# Mutational analysis of a minibinder against ApaG

The target is the bacterial protein ApaG.

Target sequence: MSDITTAGIRIGATAYYLQEESDPDQPRHVFGYTIVIVNNGDEPAQLISRHWVIVDGNGAREEVQGPGVVGQTPRLKPGEAFKYQSFCPLRTTWGTMEGTYQMRRDDGSIFDVKIDRFYLRREQRVD

Starting binder sequence: MKNLSKLGKKYKKEFEELVSEFRKNGGIKDPFENAIYASKLRKLIKQAKKNEELFDLFSELMKEYKLI

A model of the two together, with the target as the first chain:
């Protein structure tokens, strides 16, 4: 779980292991993650693009970047939020995700919003 | 993705059809639609976990279609 605010935009990230979508013995691990974006500032902001840096448990690094999130470029008025989920496949039992969203103000100015590092971990079941 | 098996070609087609449906009319509009899309994608992921070719293909498609 991570939570950070940049220029009034709060980014919360939560990850979880998807047991039924994974086959650990191969290995094939699939993680789900949920992002919550909240505009706690006093101006609107529109999400334009995202840039992910993904590092697996072996230190292998990948980057993913492109327009929008889940096919959307949400415009958030003050107090508004946008929530989405997606998936990240790994060959290791853990890794990290971090990155940035590129946001735009109504006057056309561009700024980056940090997505603080959060961990993708296969958690041991107890009980 | 040259030389996909018949199973791989079918998987790619199903994945691309889901992405096309998801992006119709500007993409997912609300949390209910997001949950339906995620549920359908999870079914495709479950198919891929049992087959090395399909898991690699799933991983590539997630990146190609900017779903990560």
């Amino acid at each position: 779980m991570s939570d950070i605010t940049t220029a009034g935009i709060r980014i919360g990230a939560t990850a979880y292991y998807l047991q039924e979508e994974s086959d650990p013995d191969q290995p094939r691990h699939v993680f789900g993650y949920t992002i919550v974006i909240v505009n706690n500032g006093d101006e609107p902001a529109q999400l334009i693009s995202r840039h992910w840096v993904i590092v697996d448990g072996n230190g292998a690094r990948e980057e993913v970047q492109g327009p929008g999130v889940v096919g959307q470029t949400p415009r958030l008025k003050p107090g508004e939020a946008f929530k989405y989920q997606s998936f990240c496949p790994l060959r290791t039992t853990w890794g990290t995700m971090e990155g940035t969203y590129q946001m735009r103000r109504d006057d056309g100015s561009i700024f980056d919003v940090k997505i603080d590092r959060f961990y993708l971990r296969r958690e041991q079941r107890v009980d | 993705m040259k030389n996909l098996s018949k199973l791989g070609k079918k998987y790619k087609k199903e994945f691309e059809e889901l992405v096309s449906e998801f992006r119709k009319n500007g993409g997912i509009k609300d949390p209910f639609e997001n949950a339906i899309y995620a549920s359908k994608l999870r079914k495709l992921i479950k198919q891929a976990k049992k087959n090395e070719e399909l898991f690699d293909l799933f991983s590539e498609l997630m990146k190609e279609y900017k779903l990560i």

All structures and binding outcomes described here are computed rather than measured.

## 1. A38G/K46G/E52R

In silico, the affinity of A38G/K46G/E52R falls far below that of the starting design, which remains the current lead. No reliable complex is obtained. Previously, binder A38 lay against target Q85 and F87, K46 paired with target E20, and E52 with target R28 and R91. The glycines may destabilize helix 2, and R52 may repel the target arginines, but these effects cannot be separated.

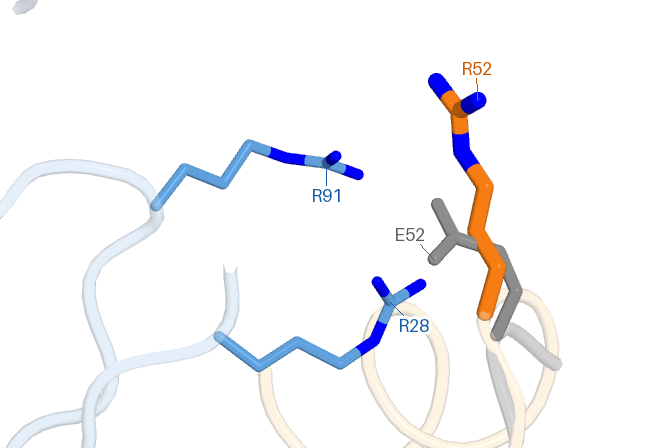
E52R beside target R28 and R91, with the old side chain gray, the new one orange and target residues blue. Only one of the repeated predictions is pictured each time, with dashes for its possible hydrogen bonds; a bond that most other predictions lack is treated as absent in the text.

## 2. I28N/R42K/E52G

For I28N/R42K/E52G, the predicted verdict is a roughly equivalent binder, and the lead is unchanged. Binder N28 exchanges a backbone hydrogen bond to target Q72 for packing against target V70. K42 gives up the salt bridge to target E21 but reaches target L18, while G52 forfeits the bridges to target R28 and R91. Either those charge pairs are dispensable or other changes compensate.

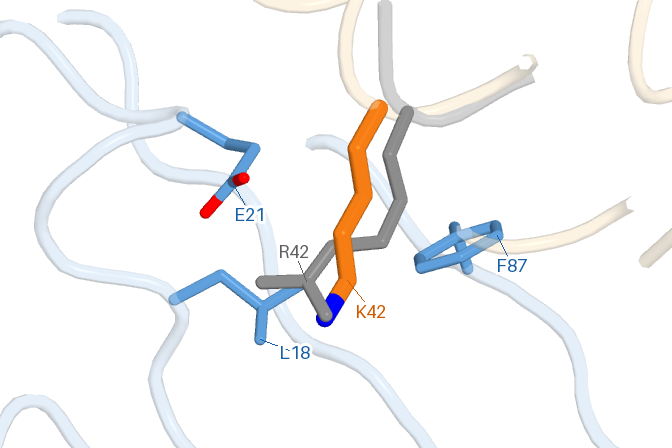
R42K with target L18, E21 and F87.

## 3. F55E

In the model, F55E makes the binder far less adherent to the target, and it is discarded. The original ring on helix 3 nestles among target R28, V30, P89 and R91, whereas the mutant cannot be placed with confidence. Despite its flanking arginines, this site appears to need a nonpolar surface that glutamate cannot supply.

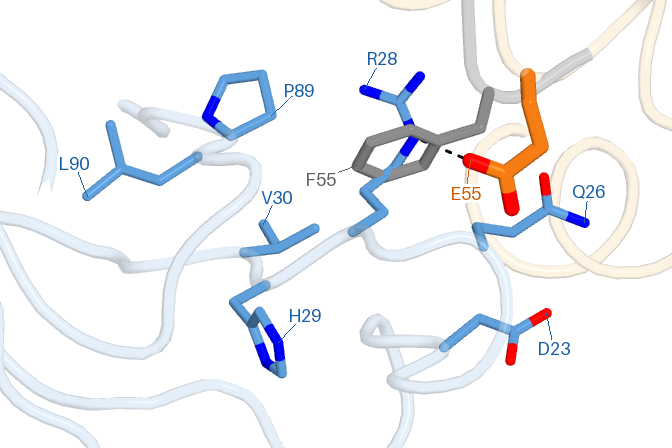
F55E amid target residues including R28, V30 and P89.

## 4. F22W

The computed affinity of F22W improves on the starting design, making this candidate the current lead. On helix 1, phenylalanine rested against target V70 and G71, yet tryptophan only grazes V70. Meanwhile, binder I28 gains packing against target V70 and Q72. The benefit may therefore be indirect, with the larger ring helping to seat the neighboring binder loop.

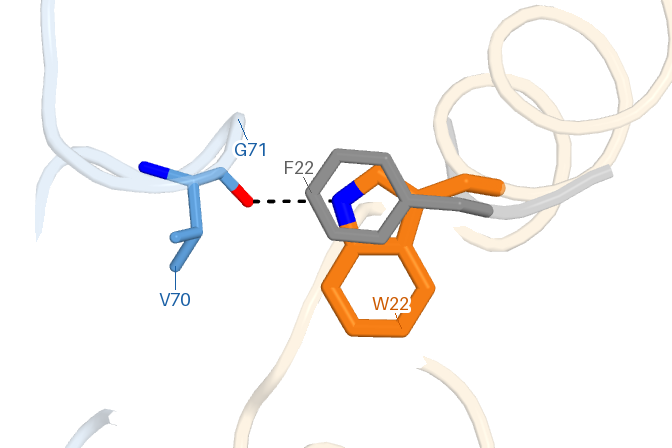
F22W near target V70 and G71.

## 5. K66D

K66D is predicted to be a greatly improved binder and joins F22W in the lead. In the binder's C-terminal loop, lysine contacted target R50, Q65 and G66, placing a positive charge near the arginine. Aspartate forms a salt bridge with target R50, packs against target P67 and makes a main-chain hydrogen bond with target V70. Replacing like charges with complementary ones plausibly explains much of the gain.

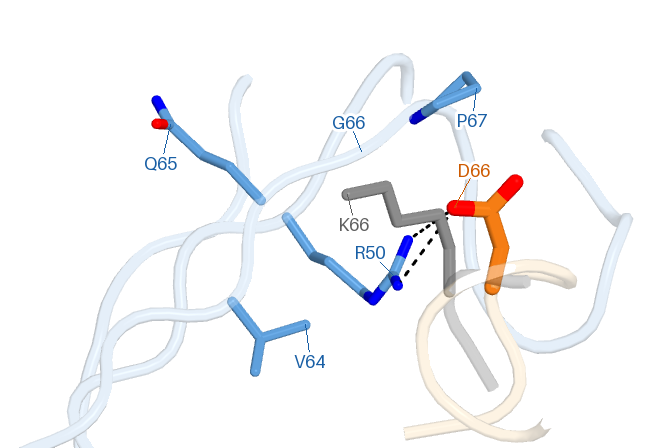
K66D with target R50, Q65, G66 and P67.

## 6. I45F

I45F sharply weakens the binder's modelled hold on the target and is not retained. Either side chain on helix 2 touches target E21, V30 and F87. Although binder F32 now reaches target F87, R42 loses that contact, K46 loses packing with target E20, and F55 parts from target V30. The ring may be too bulky, displacing its neighbors.

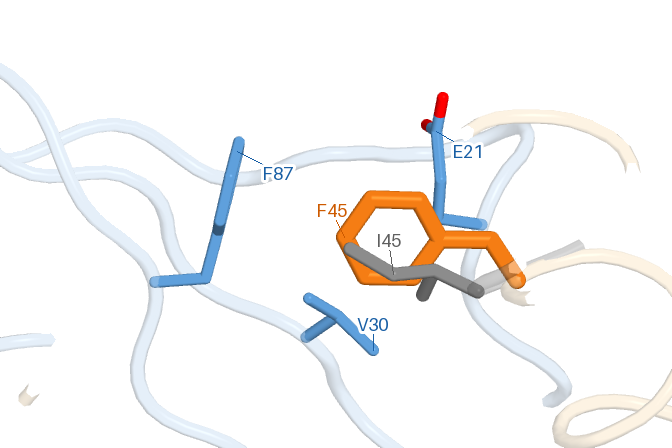
I45F against target E21, V30 and F87.

## 7. K50G

With K50G, calculated affinity declines, so the current lead stands. Binder position 50 is peripheral: lysine skims target R28, and glycine skims target D23. The adjacent K49, however, loses its contacts with target S22, D23 and R28. Glycine probably loosens this part of helix 2, which would explain why a residue with so little direct contact matters.

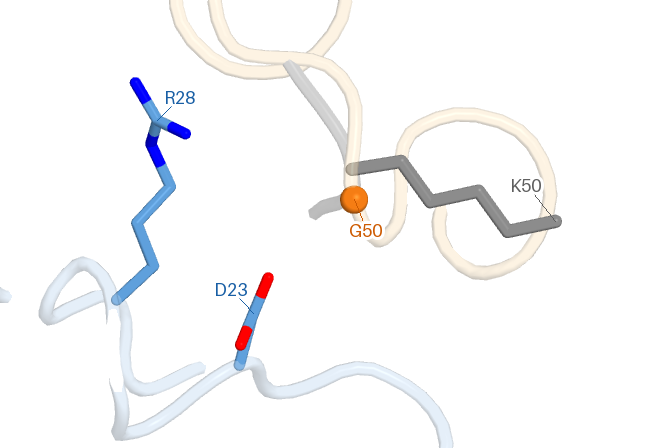
K50G near target D23 and R28.

## 8. K46E/F55Y/D66E

The prediction for K46E/F55Y/D66E is a severely impaired binder, and none of these mutations is kept. Binder E46 loses the salt bridge to target E20 and brings a like charge close to target E21. Y55 hydrogen-bonds to the backbone of target H29 and L90 but leaves target V30. E66, though still acidic, no longer forms a salt bridge with target R50. The disrupted charge pairs are plausible causes, but no single mutation can be blamed.

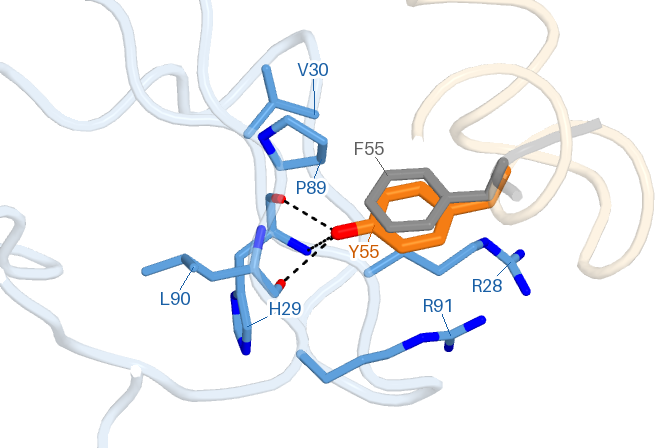
F55Y among target R28, H29, V30, P89, L90 and R91.

## 9. K49L

K49L leaves the binder less sticky in the model and is set aside. Leucine on helix 2 preserves contact with target E21, S22 and R28, but loses the hydrogen bond to the backbone of target E20 and the packing with target D23. Binder F55 also slips from target R91. Lysine's reach and charged tip appear better suited to this acidic stretch.

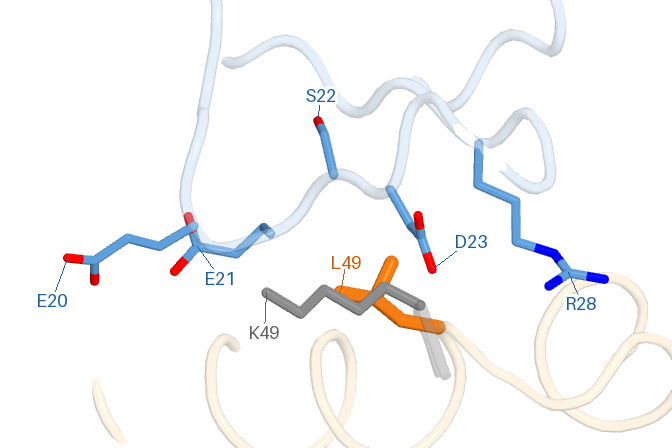
K49L beside target E20 to D23 and R28.

## 10. E16D/S59A/Y65H

In silico, E16D/S59A/Y65H has higher affinity than the current lead, and all three mutations are carried forward. Binder positions 16, on helix 1, and 65, on helix 3, have no persistent target contact before or after. Position 59 only brushes target P89 in either form. The contacts do not explain the gain; alanine may stabilize helix 3, but its contribution is not isolated.

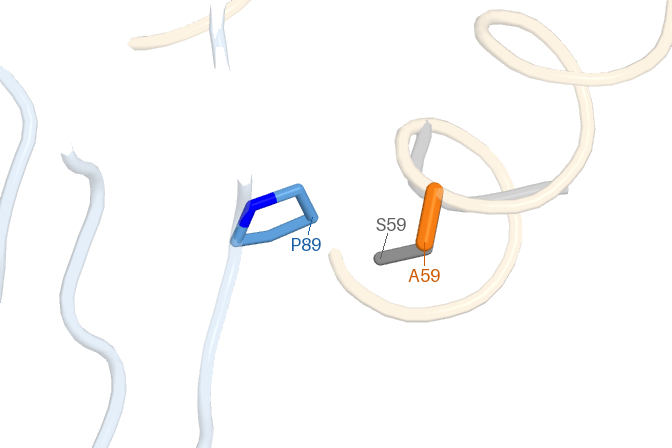
S59A near target P89.

## 11. E52D

E52D is predicted to be an essentially equivalent binder, and the lead keeps glutamate. The shorter aspartate on helix 3 still forms salt bridges with target R28 and R91. Elsewhere, binder F55 gains contact with target H29 and L90, while R42 loses packing with target E21. The flexible target arginines apparently accommodate either acid.

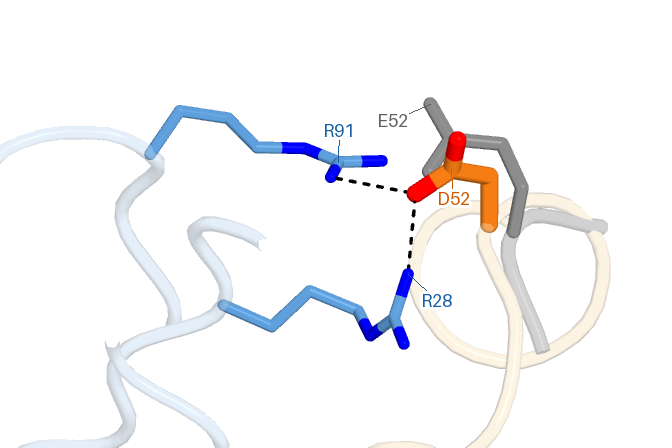
E52D with target R28 and R91.

## 12. L67T

L67T greatly loosens the binder's predicted grip and is dropped. In the C-terminal loop, both residues lie against target V70 and hydrogen-bond through their backbone to target S86, so the contacts offer no clear explanation. The smaller, more polar threonine may cover the valine less well, or its β-branching may strain the loop.

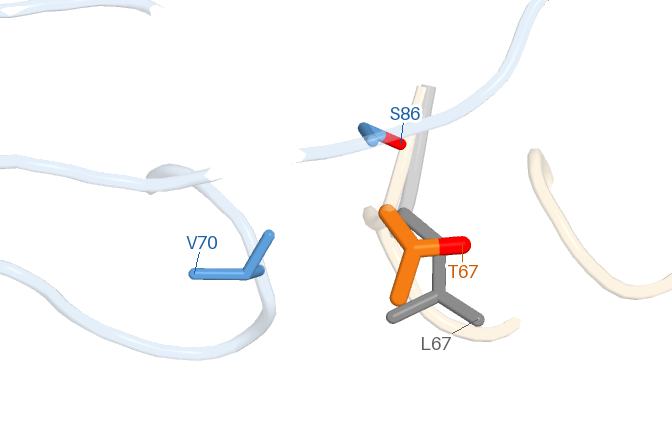
L67T beside target V70 and S86.

## 13. F55D

The computed affinity of F55D drops far below that of the current lead, which keeps phenylalanine. The ring's packing with target R28, V30, P89 and R91 gives way to an uncertain binding arrangement. Aspartate thus behaves like glutamate, strengthening the inference that this site needs hydrophobic bulk and tolerates a carboxylate poorly.

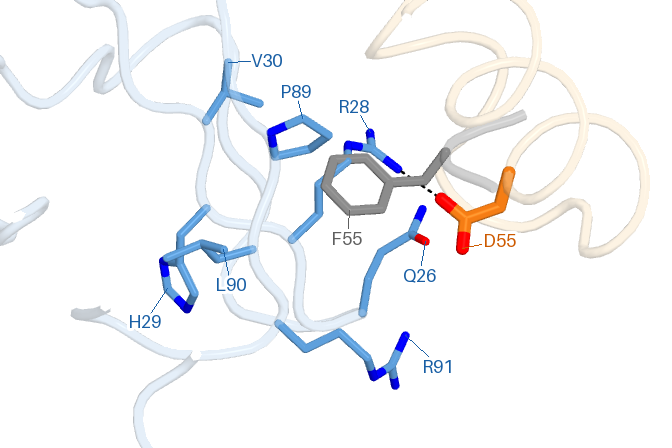
F55D amid target residues including R28, V30, P89 and R91.

## 14. D66K

For the reversion D66K, the modelled verdict is a much poorer binder, so aspartate stays. Lysine retains the packing with target R50 and P67 and the main-chain hydrogen bond with target V70, but the salt bridge to R50 disappears. This points to charge complementarity, more than the backbone bond, as the source of aspartate's advantage.

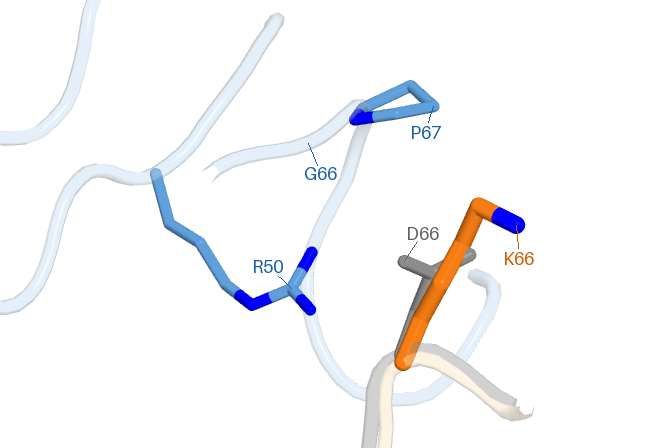
D66K with target R50, G66 and P67.

## 15. I45F

Applied to the updated lead, I45F again makes the binder far less adherent in the model and is rejected. The position still contacts target E21, V30 and F87. Binder K29 and P31 gain contacts, but I28 leaves target Q72 and F82, and R42 loses packing with target E21. In both backgrounds, the extra bulk seems to disturb the surrounding interface.

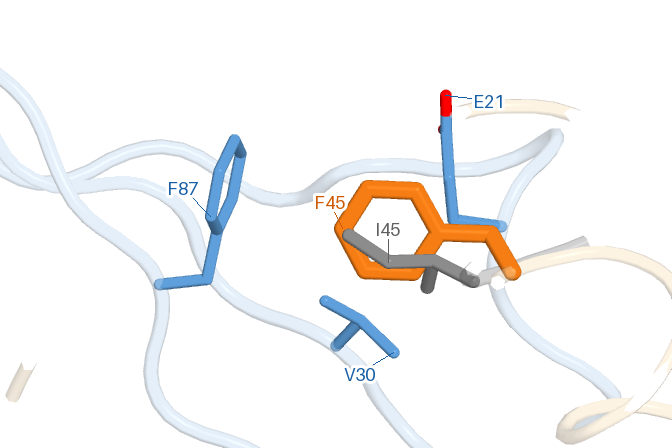
I45F with target E21, V30 and F87.

## 16. E52L

Predicted affinity declines steeply with E52L, leaving the lead unchanged. Leucine touches target R91 but cannot form glutamate's salt bridges to target R28 and R91, and binder I28 separates from target Q72 and F82. Lost charge may not be the whole explanation, since glycine was tolerated in candidate 2, albeit alongside other mutations. A bulky nonpolar group beside the arginines may carry its own cost.

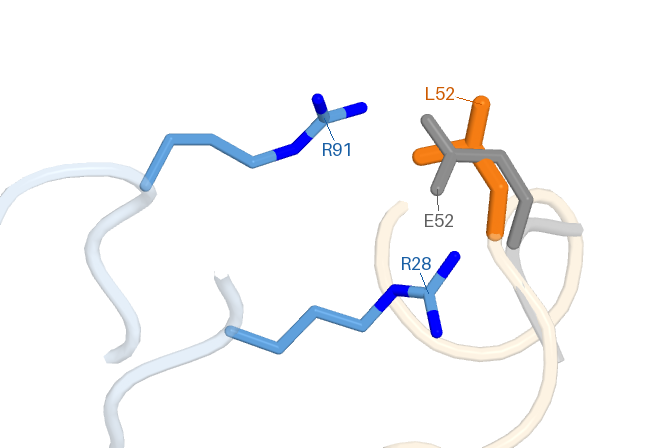
E52L beside target R28 and R91.

## 17. K46L/D66A/I68V

K46L/D66A/I68V is computed to be a heavily impaired binder and is not adopted. Binder L46 loses the salt bridge to target E20, and A66 loses that to target R50. The terminal V68 keeps its backbone hydrogen bond to target R50 but no longer reaches target I54, V64 or C88. Candidate 14 suggests that removing D66 contributes, although each mutation's share is unknown.

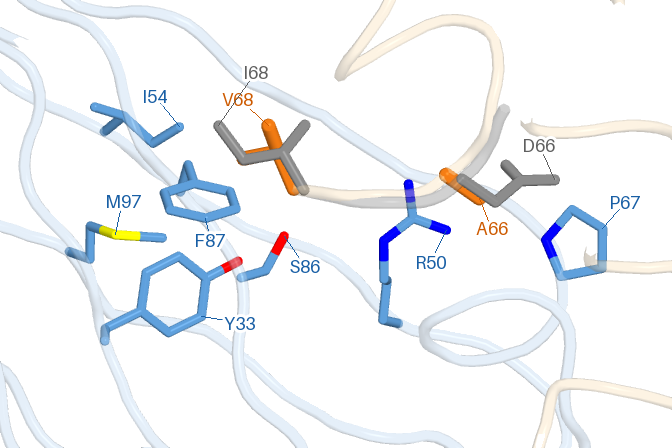
I68V and D66A among target residues including R50, I54 and P67.

## 18. L41P

L41P reduces the binder's modelled stickiness, and the lead retains leucine. That side chain rests on target F87, whereas proline makes no lasting target contact. The neighboring binder R42 also loses its packing with target E21 and F87. Lacking a backbone amide hydrogen, proline probably distorts helix 2 as well as removing a hydrophobic contact.

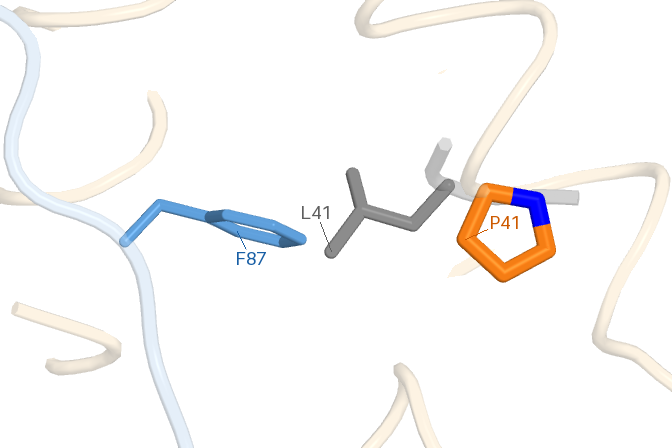
L41P near target F87.

## What the predictions favor

The best design overall is candidate 10, which carries E16D/F22W/S59A/Y65H/K66D relative to the start. It is predicted to bind far better than the starting design, with a confidently modelled interface.

Final binder sequence: MKNLSKLGKKYKKEFDELVSEWRKNGGIKDPFENAIYASKLRKLIKQAKKNEELFDLFAELMKEHDLI

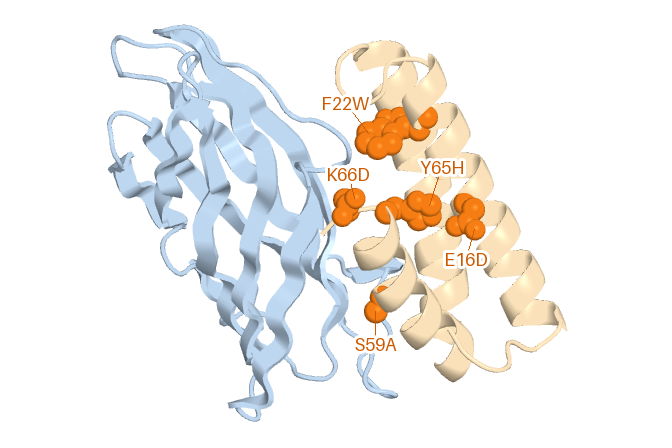
The final complex, with the target pale blue, the binder pale orange and side chains that differ from the start as orange spheres.

The predictions favor a hydrophobic center in which binder L41, I45, F55, F58 and M62 cover target V30, F87 and P89, although F58 and M62 are untested. Fit appears to matter, with an aromatic ring suiting position 55 and isoleucine preferred at 45. Near target V70, the binder fares better with tryptophan at 22 and leucine at 67, while I28 and I68 extend the nonpolar packing.

Around this center, the favored charges complement the target. The clearest case is aspartate at binder position 66, facing target R50. Lysines at 46 and 49 meet the acidic stretch around target E20, and either acid at 52 pairs with target R28 and R91. The predictions disfavor acids at binder position 55, phenylalanine at 45, leucine at 49 or 52, lysine at 66, threonine at 67, and glycine or proline substitutions in helix 2.